Substitutions in a nanobody designed against bacterial WcnW

Target, WcnW: MIMPLITVVMPAYNSSLFIEQAILSVLKQTYTKFELIVCDDSSTDNTMDIIERFSQLDPRVRVIKNKFFKGAAGARNSCLEMAKGEYICFLDSDDYWCENKLEIQLKFMLENNLDFCHTDYCMFIEDRAKVIKARNVINFDSLTYTCDIGCLTVMLRKSIIGVTRFPNLPKEDYAFWLLILKQGITAKKLNEVTAYYRKHKSSLSSNKIKEIYRQYYVLSKVTKYNLAKILIRLFAYICVALAKHKM

Starting nanobody, numbered sequentially: QVQLVETGGGLVQAGGSLRLSCAASGNNFRVIIMGWYRQAPGKQRELVAAILEDGRTNYADSVQGRFTISRDNAKNAVYLQMNSLTPEDTAVYFCNALVYDRGSDDDSDEYWGQGTQVTVSS

In silico complex, binder last:
């Protein structure tokens, strides 16, 4: 049985409180043929010390420094430049995975000959948790209305990424998915919770007008849509956001 | 539909122990988190303890070291062992579950039991 290599992309910046859990959740995967590339984005705490300890203990852990613009997008791009895997996954240093995520998600992609897979995930806010469910099938046009693809849930075939990289934009993951799906690729959901997303207190009071502008900005940069099409998408985006808060 | 059935409440003397049990019943569901909340008269409902399907736990500061939460995934059941009880632990205890339904479009389903009274006499 041929086991394809999976590259796990992990940007890291001042994550000393959480990164051990994130790394361990990758190392404990039931699917073992992977490389974990951790890209440090000039951390000032002991994040790098923790990463280096793991790289000495497990040869599947590789440490690199960000060689592109600062931020998660640049760090992920540094990892992508080094990636050897046939499949690519992403995990931020303050999140973690279920132990069987790589196994069940890869099996689903192989059985259905998929290029782009995502899953549902659990989000923690203080002492409460919420399951976030994505649409089963997402194409470029449907993604322009709202983004329900969780970065920590994505598995991509490396070949469909090609030369595409995370752009230096707000909402860089949303922009990246749009660029990938623009090629005519469809994302398909495995109906499972495979990942746990940590939401920090500092993000609980985000500026909603700023988020609407960021959505506009990404759409204007990534799509060739006229203003009317973009405004329709923004209206839908606001409606979806309001519906989720009523829950 | 998921139903939560609580058992094990009652009256106990200060310093005593109680064990609460809760089982989730229904079809085609996966329980991500189970836990216990409590509500004393005139107070807001507060988290007591929660446990994820992978065994991770979270406890309120007021019960840390005295209460132990555990979980049986095969039975979709959660248990709360309450030791060294004090009158301040007197409350209605509610079982809570965060449920994943693979066939639902909703983000999450949160279910509550009807509550069980715990009374700690001095």
């Amino acid at each position: 049985m041929i086991m394809p290599l999976i590259t796990v992309v992990m940007p890291a910046y001042n994550s000393s409180l959480f990164i051990e859990q994130a790394i361990l959740s990758v190392l404990k995967q039931t699917y073992t043929k992977f490389e974990l590339i951790v890209c440090d984005d000039s951390s000032t705490d002991n994040t790098m010390d923790i990463i280096e300890r793991f790289s000495q203990l497990d040869p599947r852990v590789r440490v690199i420094k960000n060689k592109f613009f600062k931020g998660a997008a640049g760090a992920r791009n540094s990892c992508l430049e080094m990636a050897k895997g046939e499949y690519i996954c992403f995990l931020d240093s303050d999140d973690y995975w279920c132990e069987n995520k790589l196994e069940i998600q890869l099996k689903f992609m192989l059985e259905n000959n998929l290029d782009f897979c995502h899953t549902d995930y659990c989000m923690f806010i203080e002492d409460r948790a919420k399951v976030i469910k994505a649409r089963n099938v997402i194409n470029f046009d449907s993604l322009t209305y709202t983004c329900d693809i969780g970065c920590l849930t994505v598995m991509l075939r490396k070949s469909i990424i090609g030369v595409t990289r995370f752009p230096n934009l707000p909402k860089e993951d949303y922009a990246f998915w749009l660029l990938i799906l623009k090629q005519g690729i469809t994302a398909k959901k495995l109906n499972e919770v495979t990942a746990y997303y940590r939401k920090h207190k500092s993000s609980l009071s985000s500026n909603k007008i700023k988020e609407i502008y960021r959505q506009y900005y990404v759409l204007s940069k990534v799509t060739k849509y006229n203003l009317a099409k973009i405004l329709i998408r923004l209206f839908a985006y606001i409606c979806v956001a309001l519906a989720k808060h009523k829950m | 539909q998921v139903q939560l059935v609580e058992t094990g409440g009652g009256l106990v003397q200060a310093g005593g122990s109680l064990r609460l049990s809760c089982a989730a019943s229904g079809n085609n569901f996966r329980v991500i988190i189970m836990g216990w909340y409590r509500q004393a008269p005139g107070k807001q409902r507060e988290l007591v303890a929660a446990i994820l399907e992978d065994g991770r736990t979270n406890y309120a500061d007021s019960v840390q070291g005295r209460f132990t939460i555990s979980r049986d995934n095969a039975k979709n059941a959660v248990y709360l062992q309450m030791n060294s009880l004090t009158p301040e632990d007197t409350a209605v205890y509610f079982c809570n579950a965060l449920v994943y339904d693979r066939g639902s479009d909703d983000d999450s389903d949160e279910y509550w039991g009807q509550g069980t009274q715990v009374t700690v006499s001095s």

Every structure here, and every gain, loss or lack of change in binding, is computed rather than measured.

Step 1. Q: What do E53->D and N58->R in the nanobody's CDR2 do? A: Predicted binding is improved, and this becomes the working design. N58 only grazes target D127, whereas the longer, positive arginine forms a salt bridge with it and hydrogen-bonds to the backbone of target E126. Position 53 stays at the fringe of target Y196, so arginine is the likelier contributor, though neither substitution is tested alone.

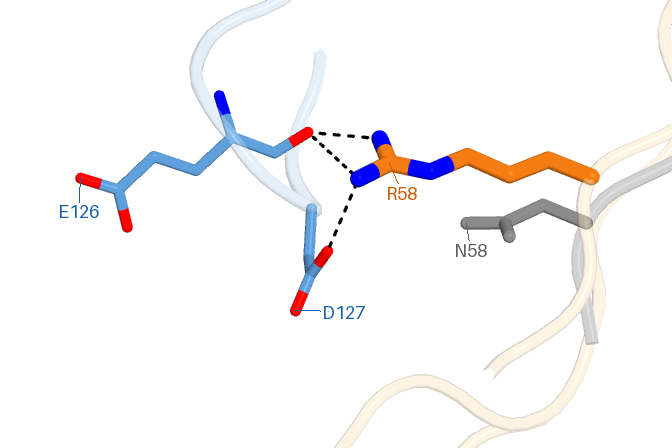
N58->R beside target E126 and D127, with the old side chain gray, the new one orange and target residues blue. The close-ups each come from a single predicted structure, whose polar contacts are dashed; the text follows the consensus of the predictions, so the two can differ.

Step 2. Q: How does R30->L in CDR1 fare? A: It gives a much poorer predicted binder and is dropped. R30 makes a salt bridge with target E192 and a hydrogen bond to the backbone of target V193. A leucine side chain can make neither, which may be why no reliable binding pose emerges.

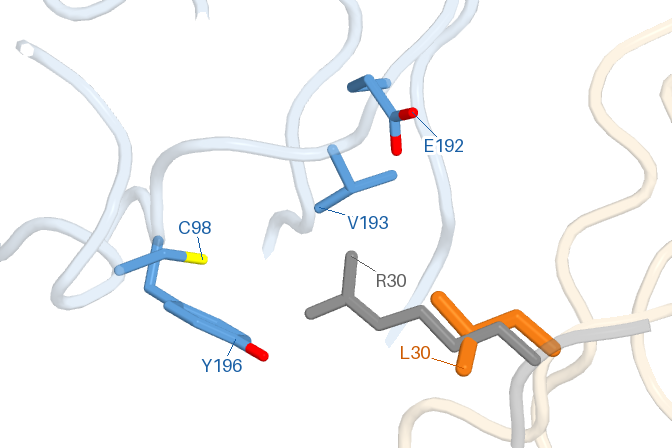
R30->L with target C98, E192, V193 and Y196.

Step 3. Q: What about D105->S, D106->N and E110->D in CDR3? A: Predicted binding is essentially unchanged, and the working design stays as it is. The shorter D110 keeps the salt bridge to target R128, and position 105 remains peripheral. Position 106 loses a backbone hydrogen bond to target K133, perhaps offset by new contacts such as a salt bridge from binder D107 to target K244.

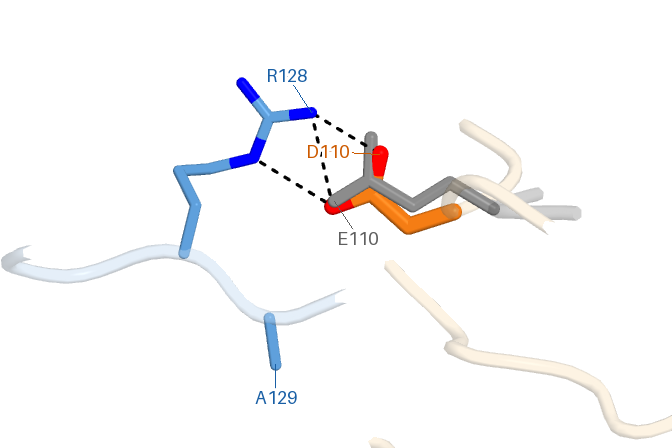
E110->D with target R128 and A129.

Step 4. Q: What follows from R102->Y in CDR3? A: The nanobody is expected to be a stronger binder, and Y102 is kept. Tyrosine still lies against target E192 but replaces the salt bridge with a hydrogen bond. Binder S108 gains a backbone hydrogen bond with target V131, while binder Y100 loses one to target N191. A charge is apparently unnecessary here, possibly because binder R30 already pairs with E192.

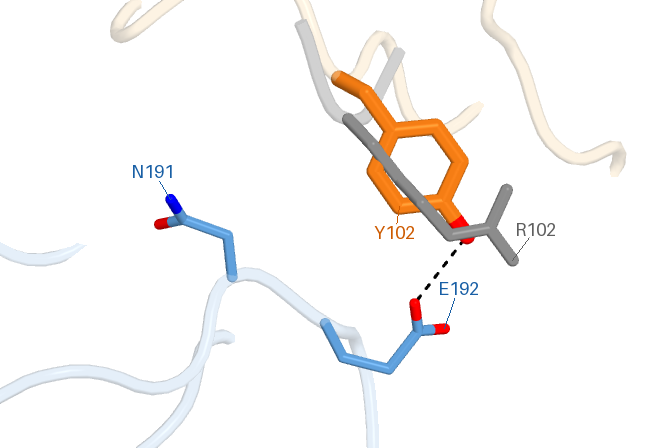
R102->Y with target N191 and E192.

Step 5. Q: What happens when R58->N and Y102->R restore two starting residues? A: Predicted binding is reduced, so neither is retained. R58, only lightly touching target E126 and D127 in the current model, gives way to an asparagine with no lasting contact. R102 regains its salt bridge to target E192, but the backbone bond between binder S108 and target V131 disappears. The result agrees with steps 1 and 4.

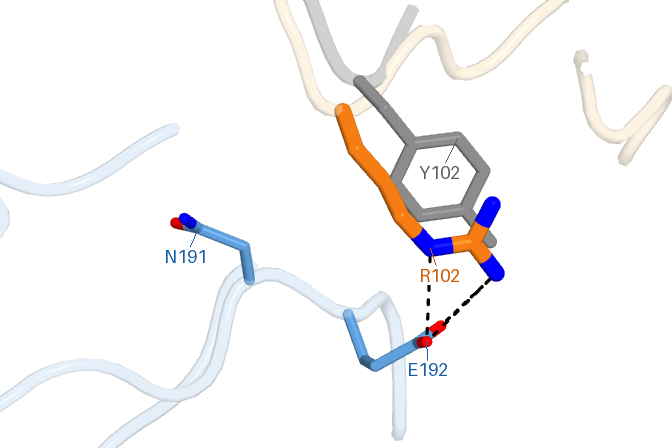
Y102->R with target N191 and E192.

Step 6. Q: How do R30->V in CDR1 and L52->V in CDR2 act together? A: Predicted binding is much weaker, and both are discarded. The nanobody can no longer be placed with confidence. L52 rests against target Y96 and Y196, and shortening it may matter, but step 2 suggests that losing the polar contacts of R30 could be enough.

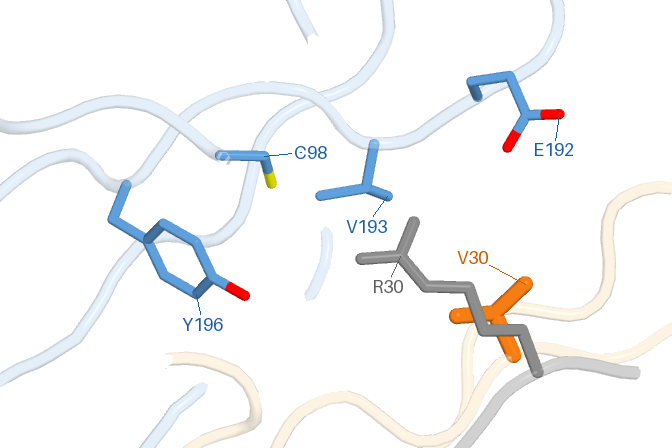
R30->V with target C98, E192, V193 and Y196.

Step 7. Q: What does Y100->V in CDR3 do? A: The variant is a far poorer predicted binder, so Y100 stays. The tyrosine nestles among target D120, V131, K133, N191, E192 and V193, hydrogen-bonding to D120 and the E192 backbone. Valine yields no dependable pose, probably because it has neither the reach to fill this site nor a hydroxyl to bond within it.

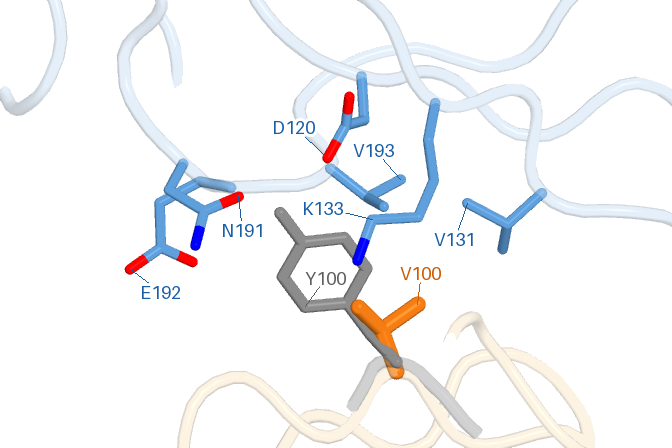
Y100->V with target D120, V131, K133 and N191 to V193.

Step 8. Q: And D54->S in CDR2? A: Predicted binding is weaker, and D54 remains. Neither residue holds a consistent contact with the target, so direct contacts do not explain the result. The backbone bond between binder S108 and target V131 is lost, hinting at an indirect effect.

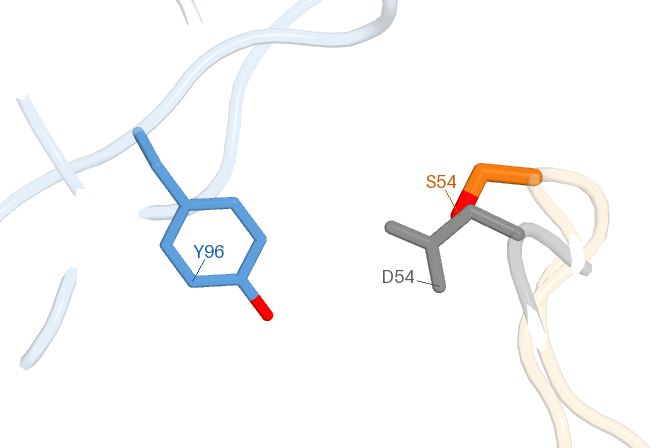
D54->S with target Y96.

Step 9. Q: What comes of L52->T and R56->V in CDR2, with V99->T in CDR3? A: They make a better predicted binder, which becomes the working design. T52 keeps the contact with target Y196 but leaves Y96, V56 sits against Y96 as arginine does, and position 99 still just brushes target V131. Framework residues Y37 and L47 now meet target R128 and D127, and binder D54 bonds to the backbone of target E99, while CDR3 gives up hydrogen bonds to target K133. Smaller CDR2 side chains may let the nanobody settle differently, but no single substitution can be credited.

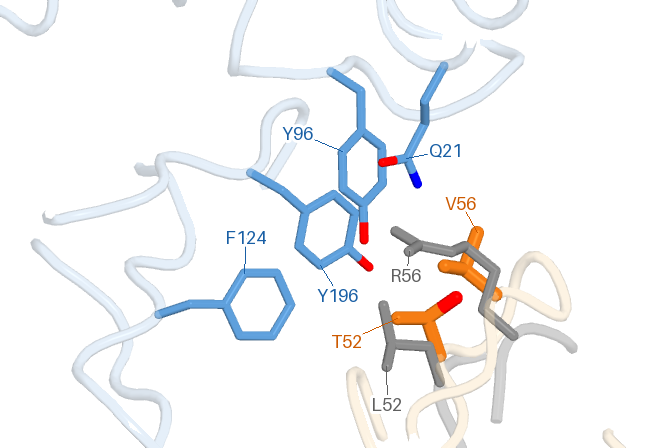
R56->V and L52->T with target Q21, Y96, F124 and Y196.

Step 10. Q: What is the effect of I33->L, D54->T and D105->H, one in each CDR? A: Predicted binding is reduced, and none is adopted. I33 touches target F124 and Y196, whereas leucine reaches only F124. T54 leans on Y196 and removes a like-charge pairing with target E99, but forfeits the hydrogen bond to its backbone. Position 105 stays marginal. The losses may outweigh the gains, which include a hydrogen bond from binder D53 to Y196.

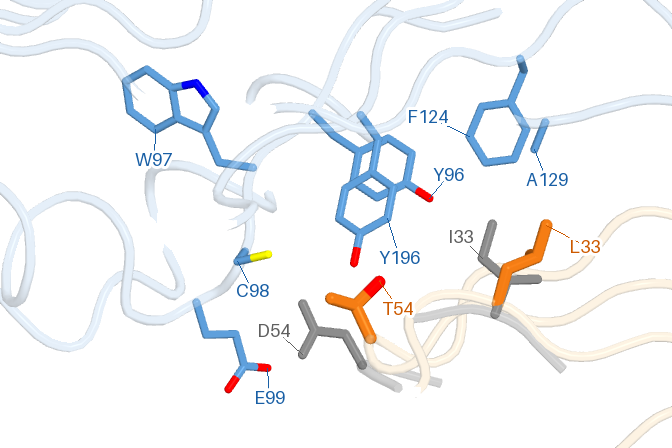
D54->T and I33->L with target residues including E99, F124 and Y196.

Step 11. Q: How do V56->Y and R58->H in CDR2 fare alongside D106->Y in CDR3? A: This is expected to be a much weaker binder and is set aside. Y56 keeps the contact with target Y96 and adds others with target Q21 and R198, and Y106 gains a backbone hydrogen bond to target K133. Histidine, however, is shorter than arginine and mostly neutral, and loses the bonds to target E126 and D127. That loss, or the added bulk, may be responsible.

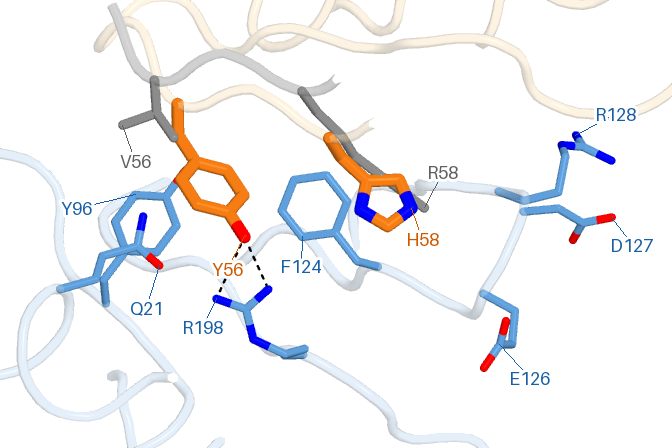
V56->Y and R58->H with target residues including Q21, Y96, E126, D127 and R198.

Step 12. Q: What do L98->V, Y102->E and D105->F in CDR3 bring? A: Predicted binding is greatly reduced, and the working design stands. L98 lies along target A129, K130 and V131, which the shorter valine scarcely reaches. E102 touches target N191 and loses the tyrosine's hold on target E192, plausibly through charge repulsion. F105 remains peripheral. Either of the first two substitutions could account for much of the drop.

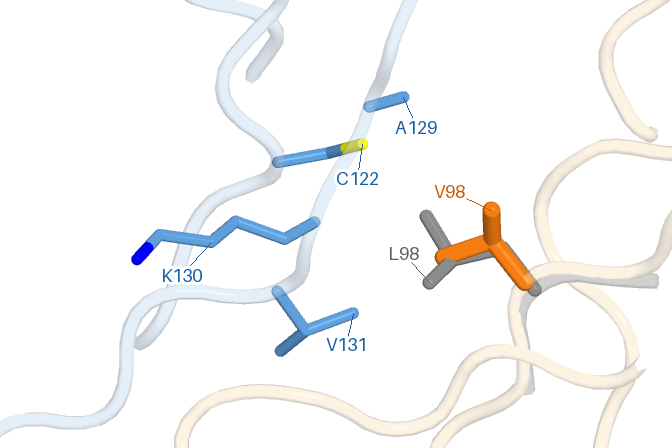
L98->V with target C122, A129, K130 and V131.

Step 13. Q: What about R58->N in CDR2 with D109->Y in CDR3? A: The pair gives a poorer predicted binder and is not kept. N58 lacks the arginine's bonds to target E126 and D127, and Y109 lacks the aspartate's packing and hydrogen bond at the target V131 backbone. Neither new residue finds a stable partner, so both may contribute.

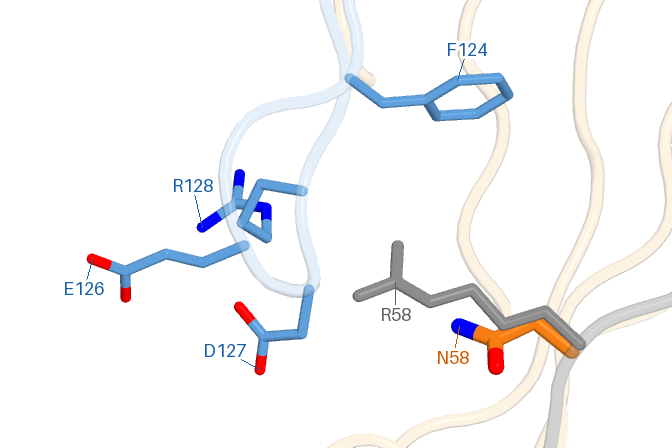
R58->N with target F124, E126, D127 and R128.

Step 14. Q: What results from D109->P and E110->K in CDR3? A: Predicted binding is weaker, and both are left out. Proline loses the contact with target V131. Lysine replaces the salt bridge to target R128 with a like charge, and binder Y37 also parts from R128. Both losses are plausible causes.

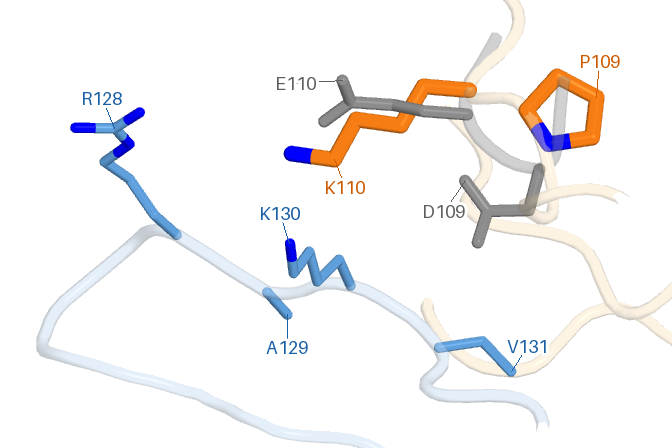
E110->K and D109->P with target R128 to V131.

The best design overall comes from step 9 and carries L52->T, E53->D, R56->V, N58->R, V99->T and R102->Y. It is a far better predicted binder than the start, with moderate confidence in its modelled interface.

Final nanobody: QVQLVETGGGLVQAGGSLRLSCAASGNNFRVIIMGWYRQAPGKQRELVAAITDDGVTRYADSVQGRFTISRDNAKNAVYLQMNSLTPEDTAVYFCNALTYDYGSDDDSDEYWGQGTQVTVSS

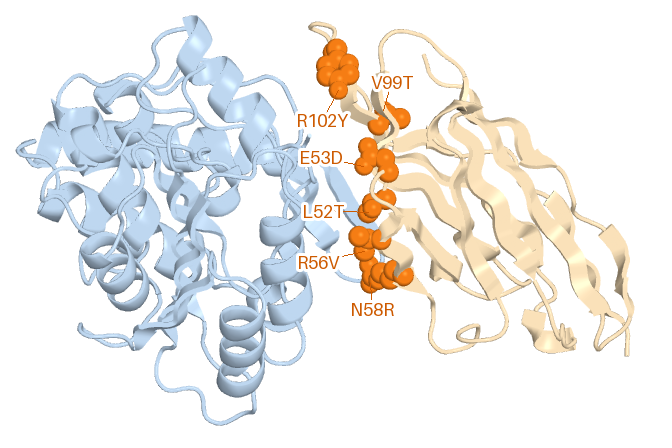
The final complex, with the target pale blue, the binder pale orange and side chains that differ from the start as orange spheres.

The predictions favor a binder anchored by R30 and Y100 around target E192 and V193, with Y100 also bonding to target D120 and with tyrosine preferred over arginine at binder position 102. Evidence from combined substitutions is less direct, but it points to R58 and E110 as charge partners for target D127 and R128, and to a full-length leucine at 98 and a hydrogen-bonding aspartate at 109 along the target strand bearing V131. It also supports I33 and compact residues at 52 and 56 against the target's aromatic Y96, F124 and Y196.

The predictions disfavor aliphatic replacements for R30 or Y100 and serine in place of D54. Combinations that remove R58, or that put like charges by target E192 or R128, also fare poorly. Added contacts alone are no guarantee of stronger predicted binding when existing salt bridges and backbone hydrogen bonds are lost.